# A minibinder for the serine face of a phosphopantetheine-binding domain

The landmark of this site is a serine at the start of a helix, in the Asp-Ser motif where carrier proteins typically hold their phosphopantetheine arm. It belongs to the target, a phosphopantetheine-binding domain from Actinomycetes, against which variants of a 93-residue minibinder were ranked. Nothing was assayed, and all structures and effects on binding were predicted by a model.

Target sequence: MSVSYTEIVTTVTAIVARELGIPIEDLAADADLRSVEGADSVKVLRMIARVEREYDVELEDDDVFSAVTVAEVADVVQAALQVQAA

Starting binder: SEEEELIEEIIEEVEEVEEVVEENEEEIEVEEVLEYVRRVANRLERNIPGFDAEDLTRLVLLRSRGYPGMRRRMRRYLKLAVKFFLMFYRARQ

Predicted starting complex, target first:
């Protein structure tokens, strides 16, 4: 029912680190995902699709496109879950 | 650049198609949507070095399969993929 922001950040960090092939400890929540070595459009799409499946939400396209850090993705997910619960 | 303008044009076309499909989704087969995705991906591959059309097409299919509204999801993921591609294209110029 209720998912804390910290839990969302942790989950999103794990998904992103897995897709980029880097250790979770090397991925700061405020790191610019566009600048991570090896990132490309296919990997980013897969990350988003996995996040949406994890939380059973469809994030707003504009929010997804503008979110460039794990923290920003987590913010968007939290907002989507709050709207869903309202 | 000519490549950037092509990508932007494709995004506009994909968004226009998405609006039309939302009104008529029940009448469109999954295979037709997949062929559309493949055509867009191939257009990018032919015109932009380093783009892998088959990888994109497969991703769109695999990540949309198993959900209600699979056809709509496929079109949406195609749109997001091209927008992300433009973003990375600009970052690398």
């Amino acid at each position: 029912m209720s998912v804390s922001y910290t839990e969302i950040v942790t989950t999103v960090t794990a998904i992103v680190a897995r897709e980029l092939g880097i250790p979770i400890e090397d991925l700061a929540a405020d790191a610019d995902l566009r600048s991570v070595e090896g990132a490309d459009s296919v990997k980013v799409l897969r990350m988003i699709a996995r996040v949406e499946r994890e939380y059973d939400v469809e994030l707003e396209d504009d929010d997804v496109f503008s979110a460039v850090t794990v923290a920003e993705v987590a913010d968007v997910v939290q907002a989507a879950l709050q709207v869903q619960a309202a | 650049s000519e490549e950037e303008e092509l990508i932007e044009e494709i995004i506009e076309e994909v968004e226009e198609v998405e609006e039309v499909v939302e009104e008529n989704e029940e009448e469109i087969e999954v295979e037709e949507v997949l062929e559309y995705v493949r055509r867009v991906a191939n257009r990018l591959e032919r015109n932009i070095p380093g783009f892998d059309a088959e990888d994109l097409t497969r991703l769109v299919l695999l990540r949309s399969r198993g959900y209600p509204g699979m056809r709509r999801r496929m079109r949406r993921y195609l749109k997001l993929a091209v927008k992300f591609f433009l973003m990375f294209y600009r970052a690398r110029q």

In the starting complex, the binder's third helix lay against target Val42, Leu45, Arg46 and Ala49. Its fourth helix ran from an acidic patch, target Glu52, Glu58 and Asp61, across a hydrophobic surface to the landmark Ser41. Each step made one mutation in the best design so far and was judged against that design.

## The acidic patch

The first step was Arg76→Glu. The binder's arginine had formed salt bridges with target Glu52, Glu58 and Asp61, rested against Glu58 and hydrogen-bonded to the backbone of target Leu59. Introduced into the starting design, the mutation produced a loss in predicted binding. The glutamate kept none of those interactions and sat near Glu58 and Asp61, which probably repelled it.

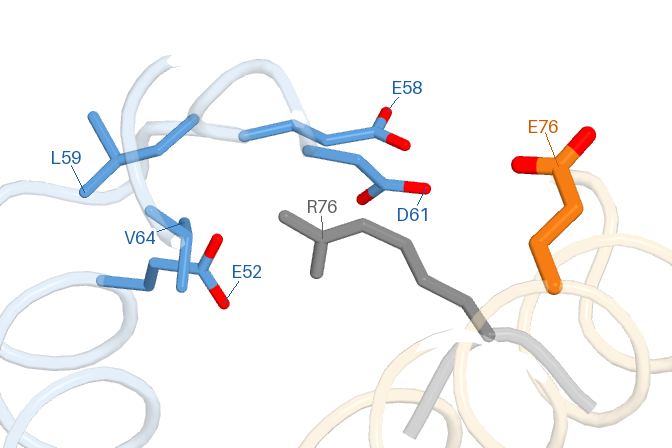
Arg76→Glu, with the old side chain in gray, the new one in orange, and target Glu52, Glu58, Leu59, Asp61 and Val64 in blue. These views use one predicted model apiece and draw its polar contacts as dashes; the discussion ignores those that don't recur across predictions.

Arg76→Asp placed a shorter acid in the same network. In this variant, modelled recognition of the target was poorer. Asp76 lay near the like charge of target Asp61 and, being unable to replace the arginine's salt bridges, presumably suffered much as the glutamate had.

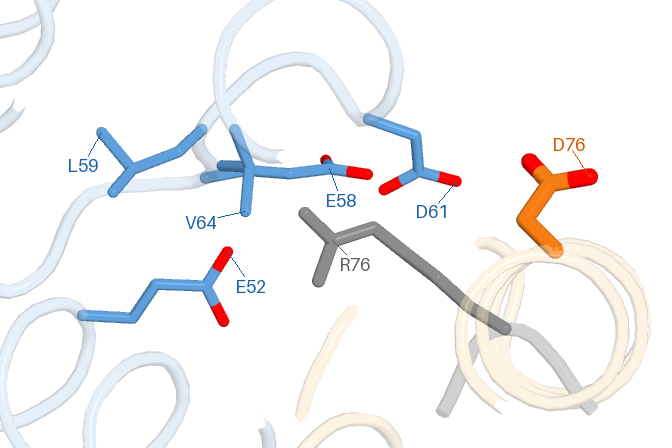
Arg76→Asp beside target Glu52, Glu58, Leu59 and Asp61.

Arg73→Asn changed a binder residue that only grazed target Glu52. Following the mutation, computed binding was reduced. Asn73 made no lasting contact with the target. So little was lost that the contacts hardly explained the result, although a positive charge near the acidic patch may have helped at a distance.

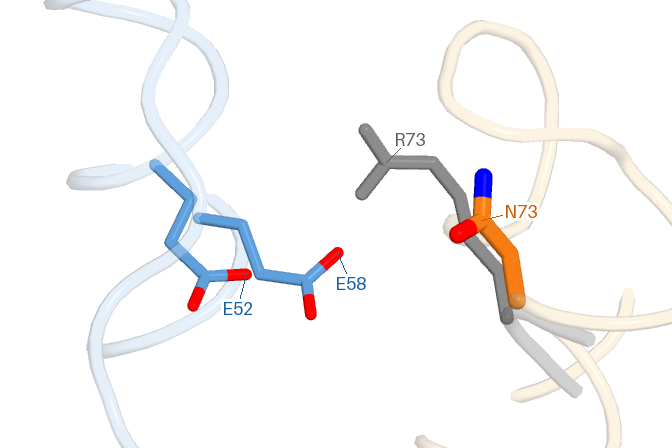
Arg73→Asn with target Glu52 and Glu58.

Arg76→Asn offered a neutral amide to the target acids that the arginine had bridged. It produced a loss in predicted binding, and the starting design remained in place. Asn76 scarcely reached target Glu58 and Asp61. Binder Arg63 picked up target Glu52 and the Leu59 backbone, apparently without making up the difference. Removing the arginine therefore seemed costly even when no negative charge was added.

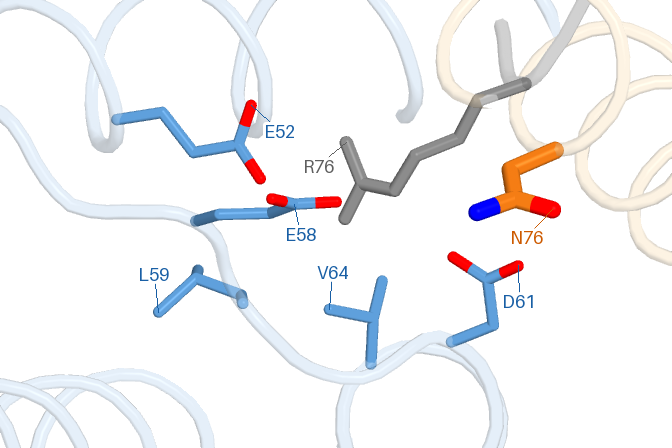
Arg76→Asn near target Glu52, Glu58, Leu59 and Asp61.

## Along the fourth helix

Lys83→Val altered a binder side chain that leaned on target Phe65. In this variant, predicted recognition was better, and Val83 was carried forward. The valine touched the same ring, so no new partner accounted for the gain. A compact hydrocarbon may simply have suited an aromatic neighbor better than a flexible, charged lysine did.

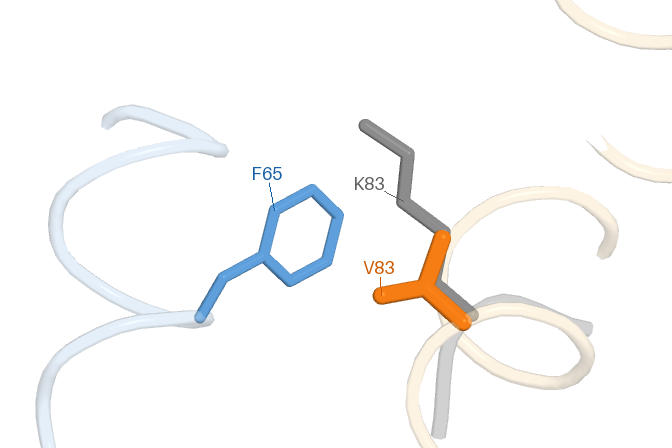
Lys83→Val against target Phe65.

Next came Phe84→Asn, at a binder ring nestled among target Ser41, Val44, Leu45, Ile48, Val64 and Phe65. Following this mutation, computed binding was sharply reduced. The binder could no longer be placed on the target with confidence, leaving no new contacts to interpret. A small polar amide was probably a poor cover for this largely hydrophobic surface.

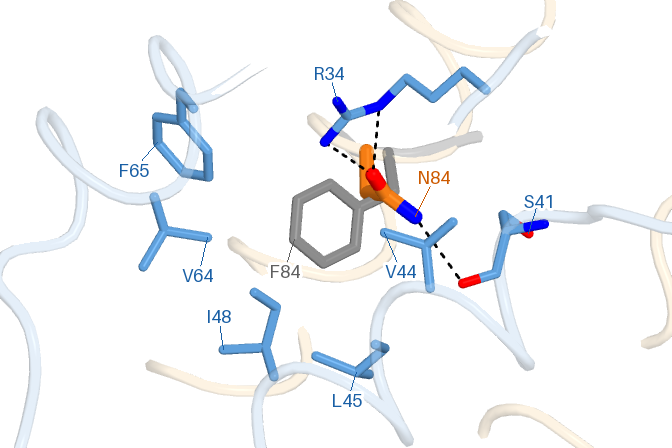
Phe84→Asn with target Ser41, Val44, Leu45, Ile48, Val64 and Phe65.

Phe88→Asn made the same exchange a helical turn later, where the ring covered target Arg34, Ala39, Asp40, Ser41 and Val44. Introduced into the best design so far, it weakened predicted binding. Asn88 hydrogen-bonded to the backbone of target Ala39, while binder Arg92 lost its bonds to the target backbone at Arg34 and Ala39. The new polar contact seemed too little to repay the lost packing.

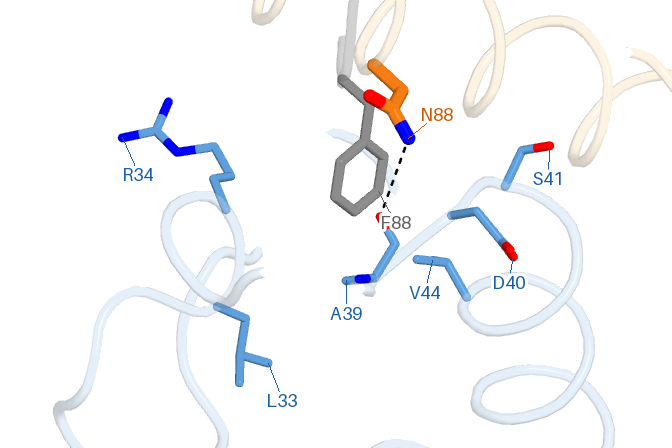
Phe88→Asn beside target Arg34, Ala39, Asp40, Ser41 and Val44.

Arg76→Asn was then tried with Val83 present, the arginine still bridging target Glu52, Glu58 and Asp61. This time modelled recognition was far poorer, and no reliable docking arrangement emerged. The direction fitted a dependence on those salt bridges, but the contacts did not explain why the penalty was larger here.

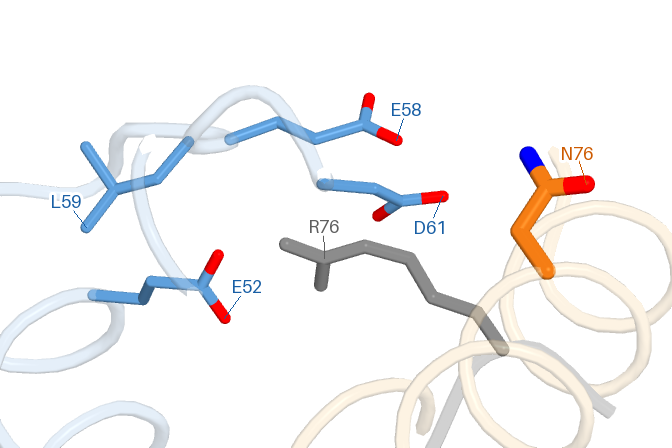
Arg76→Asn in the Val83 design, with target Glu52, Glu58, Leu59 and Asp61.

## The rim and the center of the interface

Leu62→Glu changed a residue in the binder's third helix that had no persistent partner on the target. Following the mutation, predicted binding was enhanced, and Glu62 joined Val83 in the best design so far. The glutamate had no stable contact either, although the backbone of binder Arg63 gained a hydrogen bond to target Arg53. Longer-range attraction was a plausible contributor, since this helix faced the target's basic Arg46, Arg50 and Arg53.

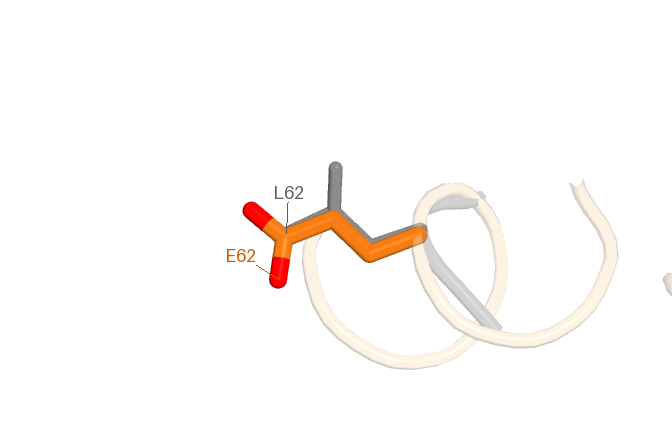
Leu62→Glu, with no target residue close enough to be drawn.

Phe84→Tyr added a hydroxyl to the ring seated among target Ser41, Val44, Leu45, Ile48, Val64 and Phe65. It produced a large loss in computed binding. Tyrosine kept those neighbors except Phe65. Elsewhere, binder Arg63 lost its backbone bond to target Arg53, and binder Arg73 lost a salt bridge to target Glu52. Burying a hydroxyl among hydrocarbons is expensive, and that cost or the extra length may have unsettled the fit.

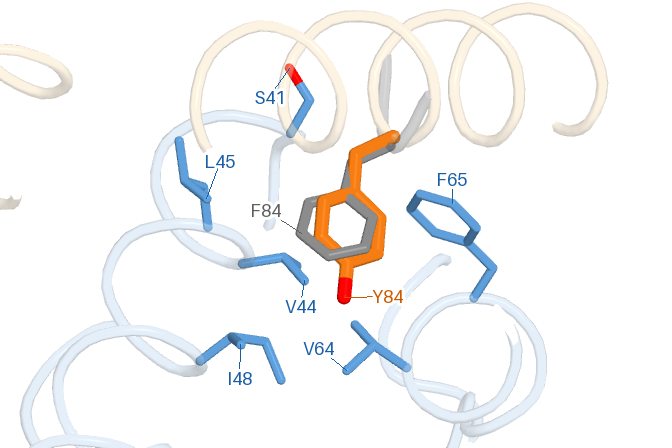
Phe84→Tyr among target Ser41, Val44, Leu45, Ile48, Val64 and Phe65.

Arg76→Lys put a different positive group against target Glu52, Glu58, Asp61 and the Leu59 backbone. In this variant, predicted recognition was far poorer. Lysine preserved the arginine's interactions apart from the salt bridge to Asp61. Charge alone thus appeared insufficient, perhaps because a broad guanidinium group can span acids that a single ammonium group cannot.

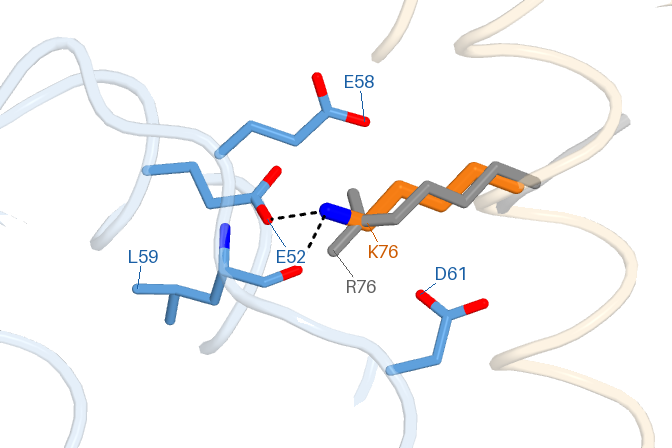
Arg76→Lys facing target Glu52, Glu58, Leu59 and Asp61.

Back on the binder's third helix, Leu59→Thr replaced a side chain lying against target Val42, Leu45 and Arg46. Following the mutation, modelled binding was enhanced, and Thr59 was kept alongside Glu62 and Val83. Threonine retained the packing and added a hydrogen bond to Arg46. Binder Asp55 and Leu56 now reached target Val42, and binder Arg63 paired with target Glu19, though binder Tyr67 lost its hydrogen bond to target Arg53. The smaller side chain may have let the helix settle closer.

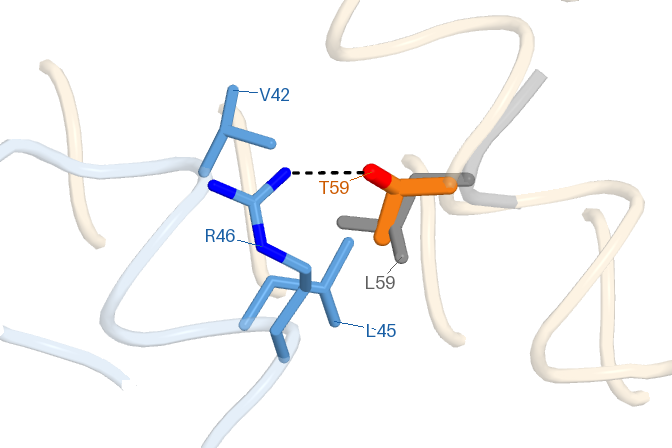
Binder Leu59→Thr against target Val42, Leu45 and Arg46.

## The serine loop and the charged patches

Phe88→Ser removed the binder ring from target Arg34, Ala39, Asp40, Ser41 and Val44. Introduced into the best design so far, it produced a loss in predicted binding. Ser88 found no steady partner, binder Phe85 came away from target Ser41, and binder Arg92 released the target's Ala39 backbone. As with asparagine, a small polar residue seemed unable to hold this end of the helix against the target.

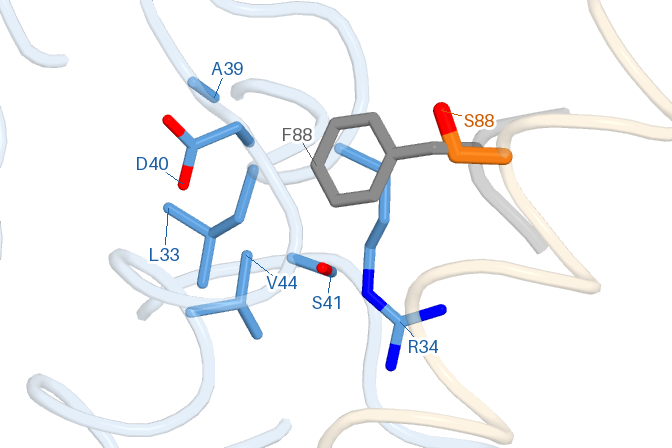
Phe88→Ser with target Arg34, Ala39, Asp40, Ser41 and Val44.

Arg76→His set an imidazole where the arginine had engaged the acidic patch and the target's Leu59 backbone. In this variant, computed recognition was poorer. His76 touched target Glu52 and Glu58 and hydrogen-bonded to Glu52, but formed no salt bridge. Being shorter and mostly neutral, histidine probably lacked both the reach and the charge for this position.

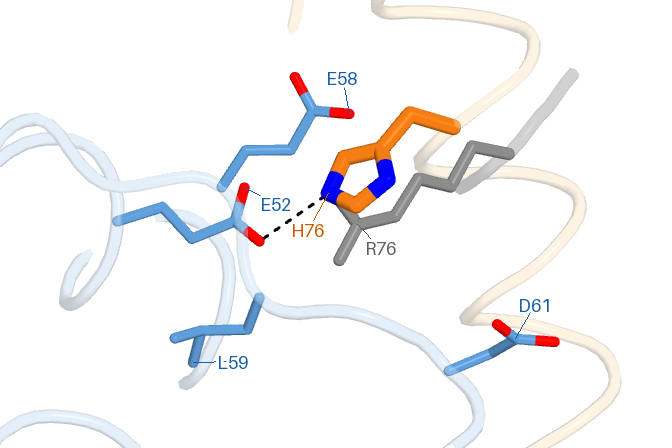
Arg76→His beside target Glu52, Glu58, Leu59 and Asp61.

Thr59→Asp changed the binder residue that touched target Val42, Leu45 and Arg46 and hydrogen-bonded to that arginine. Following the mutation, predicted binding was reduced. Asp59 did form a salt bridge with Arg46, but it lost Leu45. Binder Asp55 also left target Val42, and binder Arg63 gave up target Glu19 and the Arg46 backbone. This partly hydrophobic spot apparently accommodated threonine's methyl and hydroxyl more readily than a carboxylate.

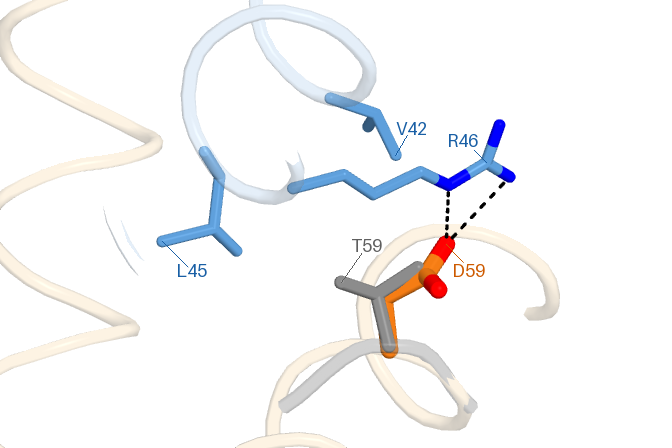
Thr59→Asp near target Val42, Leu45 and Arg46.

## The hydrophobic surface and its flanks

Phe84→Leu substituted an aliphatic side chain for the ring contacting target Ser41, Val44, Leu45, Ile48, Val64 and Phe65. It produced essentially no net change in predicted binding, and Phe84 stayed. Leucine touched only Ser41 and Val44, and binder Ala81 lost target Leu45, so the contacts alone did not explain the tolerance. Set beside asparagine and tyrosine, the result suggested that being nonpolar mattered more here than being aromatic.

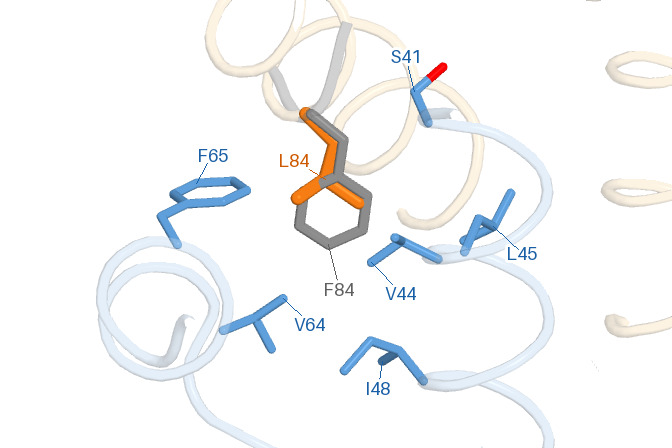
Phe84→Leu with target Ser41, Val44, Leu45, Ile48, Val64 and Phe65.

Val83→Glu put an acid where the binder's valine rested on target Phe65. In this variant, modelled recognition was poorer. The glutamate still touched the ring, but binder Leu80 lost contact with target Leu45. Valine had now outranked residues of either charge, consistent with a preference for an uncharged, hydrophobic side chain beside Phe65.

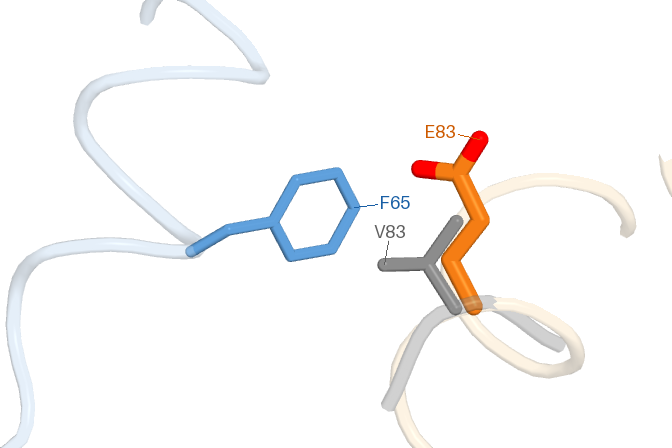
Val83→Glu next to target Phe65.

Arg63→Thr shortened a binder residue that paired with target Glu19, lay against Arg46 and Ala49, and hydrogen-bonded to the Arg46 backbone. Following the mutation, computed binding was about the same, and Arg63 was retained. Threonine kept the Ala49 contact and the bond from its own backbone to target Arg53. Losing the salt bridge may have been offset by removing a positive charge from beside target Arg46.

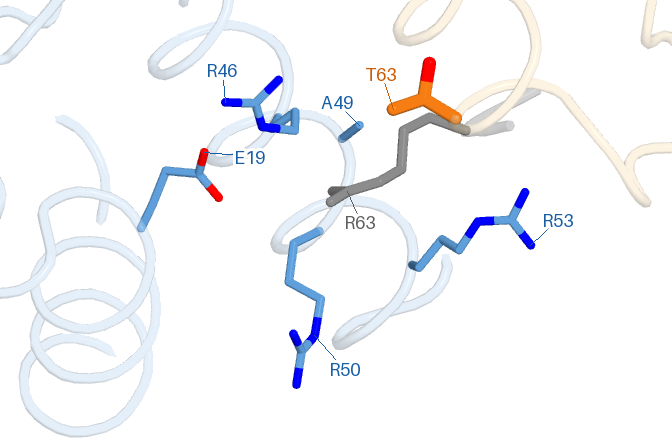
Arg63→Thr with target Glu19, Arg46, Ala49, Arg50 and Arg53.

Phe85→Met exchanged a binder ring whose only target partner was Ser41. Introduced into the best design so far, it produced no appreciable change in predicted binding, and Phe85 stayed. Methionine lay against the same serine, suggesting that this modest contact did not require a ring.

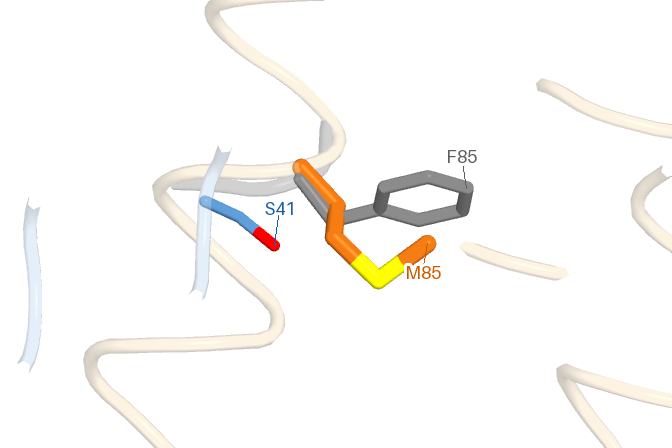
Phe85→Met beside target Ser41.

## The interface as a whole

The best design overall carried Leu59→Thr, Leu62→Glu and Lys83→Val, and its predicted binding ranked far above that of the start. Its interface was modelled with confidence.

Final binder: SEEEELIEEIIEEVEEVEEVVEENEEEIEVEEVLEYVRRVANRLERNIPGFDAEDLTRTVLERSRGYPGMRRRMRRYLKLAVVFFLMFYRARQ

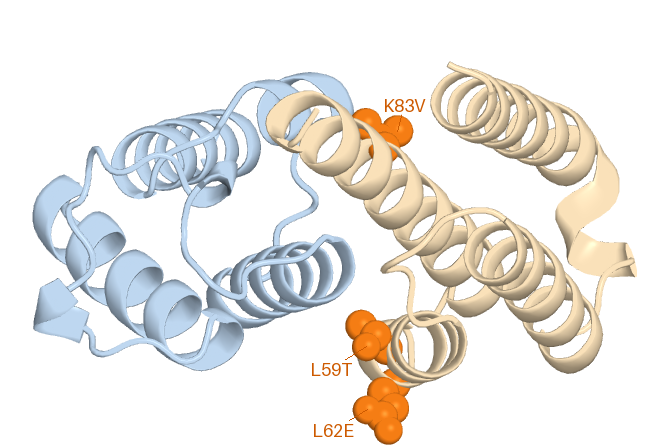
The final complex, with the target in pale blue, the binder in pale orange, and the side chains that differ from the start as orange spheres.

At the target's acidic patch, the predictions favored arginine at binder position 76, where it could span Glu52, Glu58 and Asp61 and bond to the Leu59 backbone. Acids, asparagine, histidine and even lysine all fell short. Arginine was also preferred to asparagine at nearby position 73.

Across the hydrophobic surface, they favored a wholly nonpolar side chain at binder position 84, either phenylalanine or leucine, and strongly penalized asparagine and tyrosine. Binder position 88 did better with phenylalanine over the loop leading to target Ser41 than with a small polar residue. Position 83 preferred valine to either charge beside target Phe65, while position 85 accepted methionine as readily as phenylalanine.

Opposite the target's basic helix, the predictions favored glutamate over leucine at binder position 62 and tolerated arginine or threonine at 63. At binder position 59 they favored threonine over both the bulkier leucine and the charged aspartate, pointing to a small, neutral side chain that could lie against target Val42 and Leu45 while hydrogen-bonding to Arg46.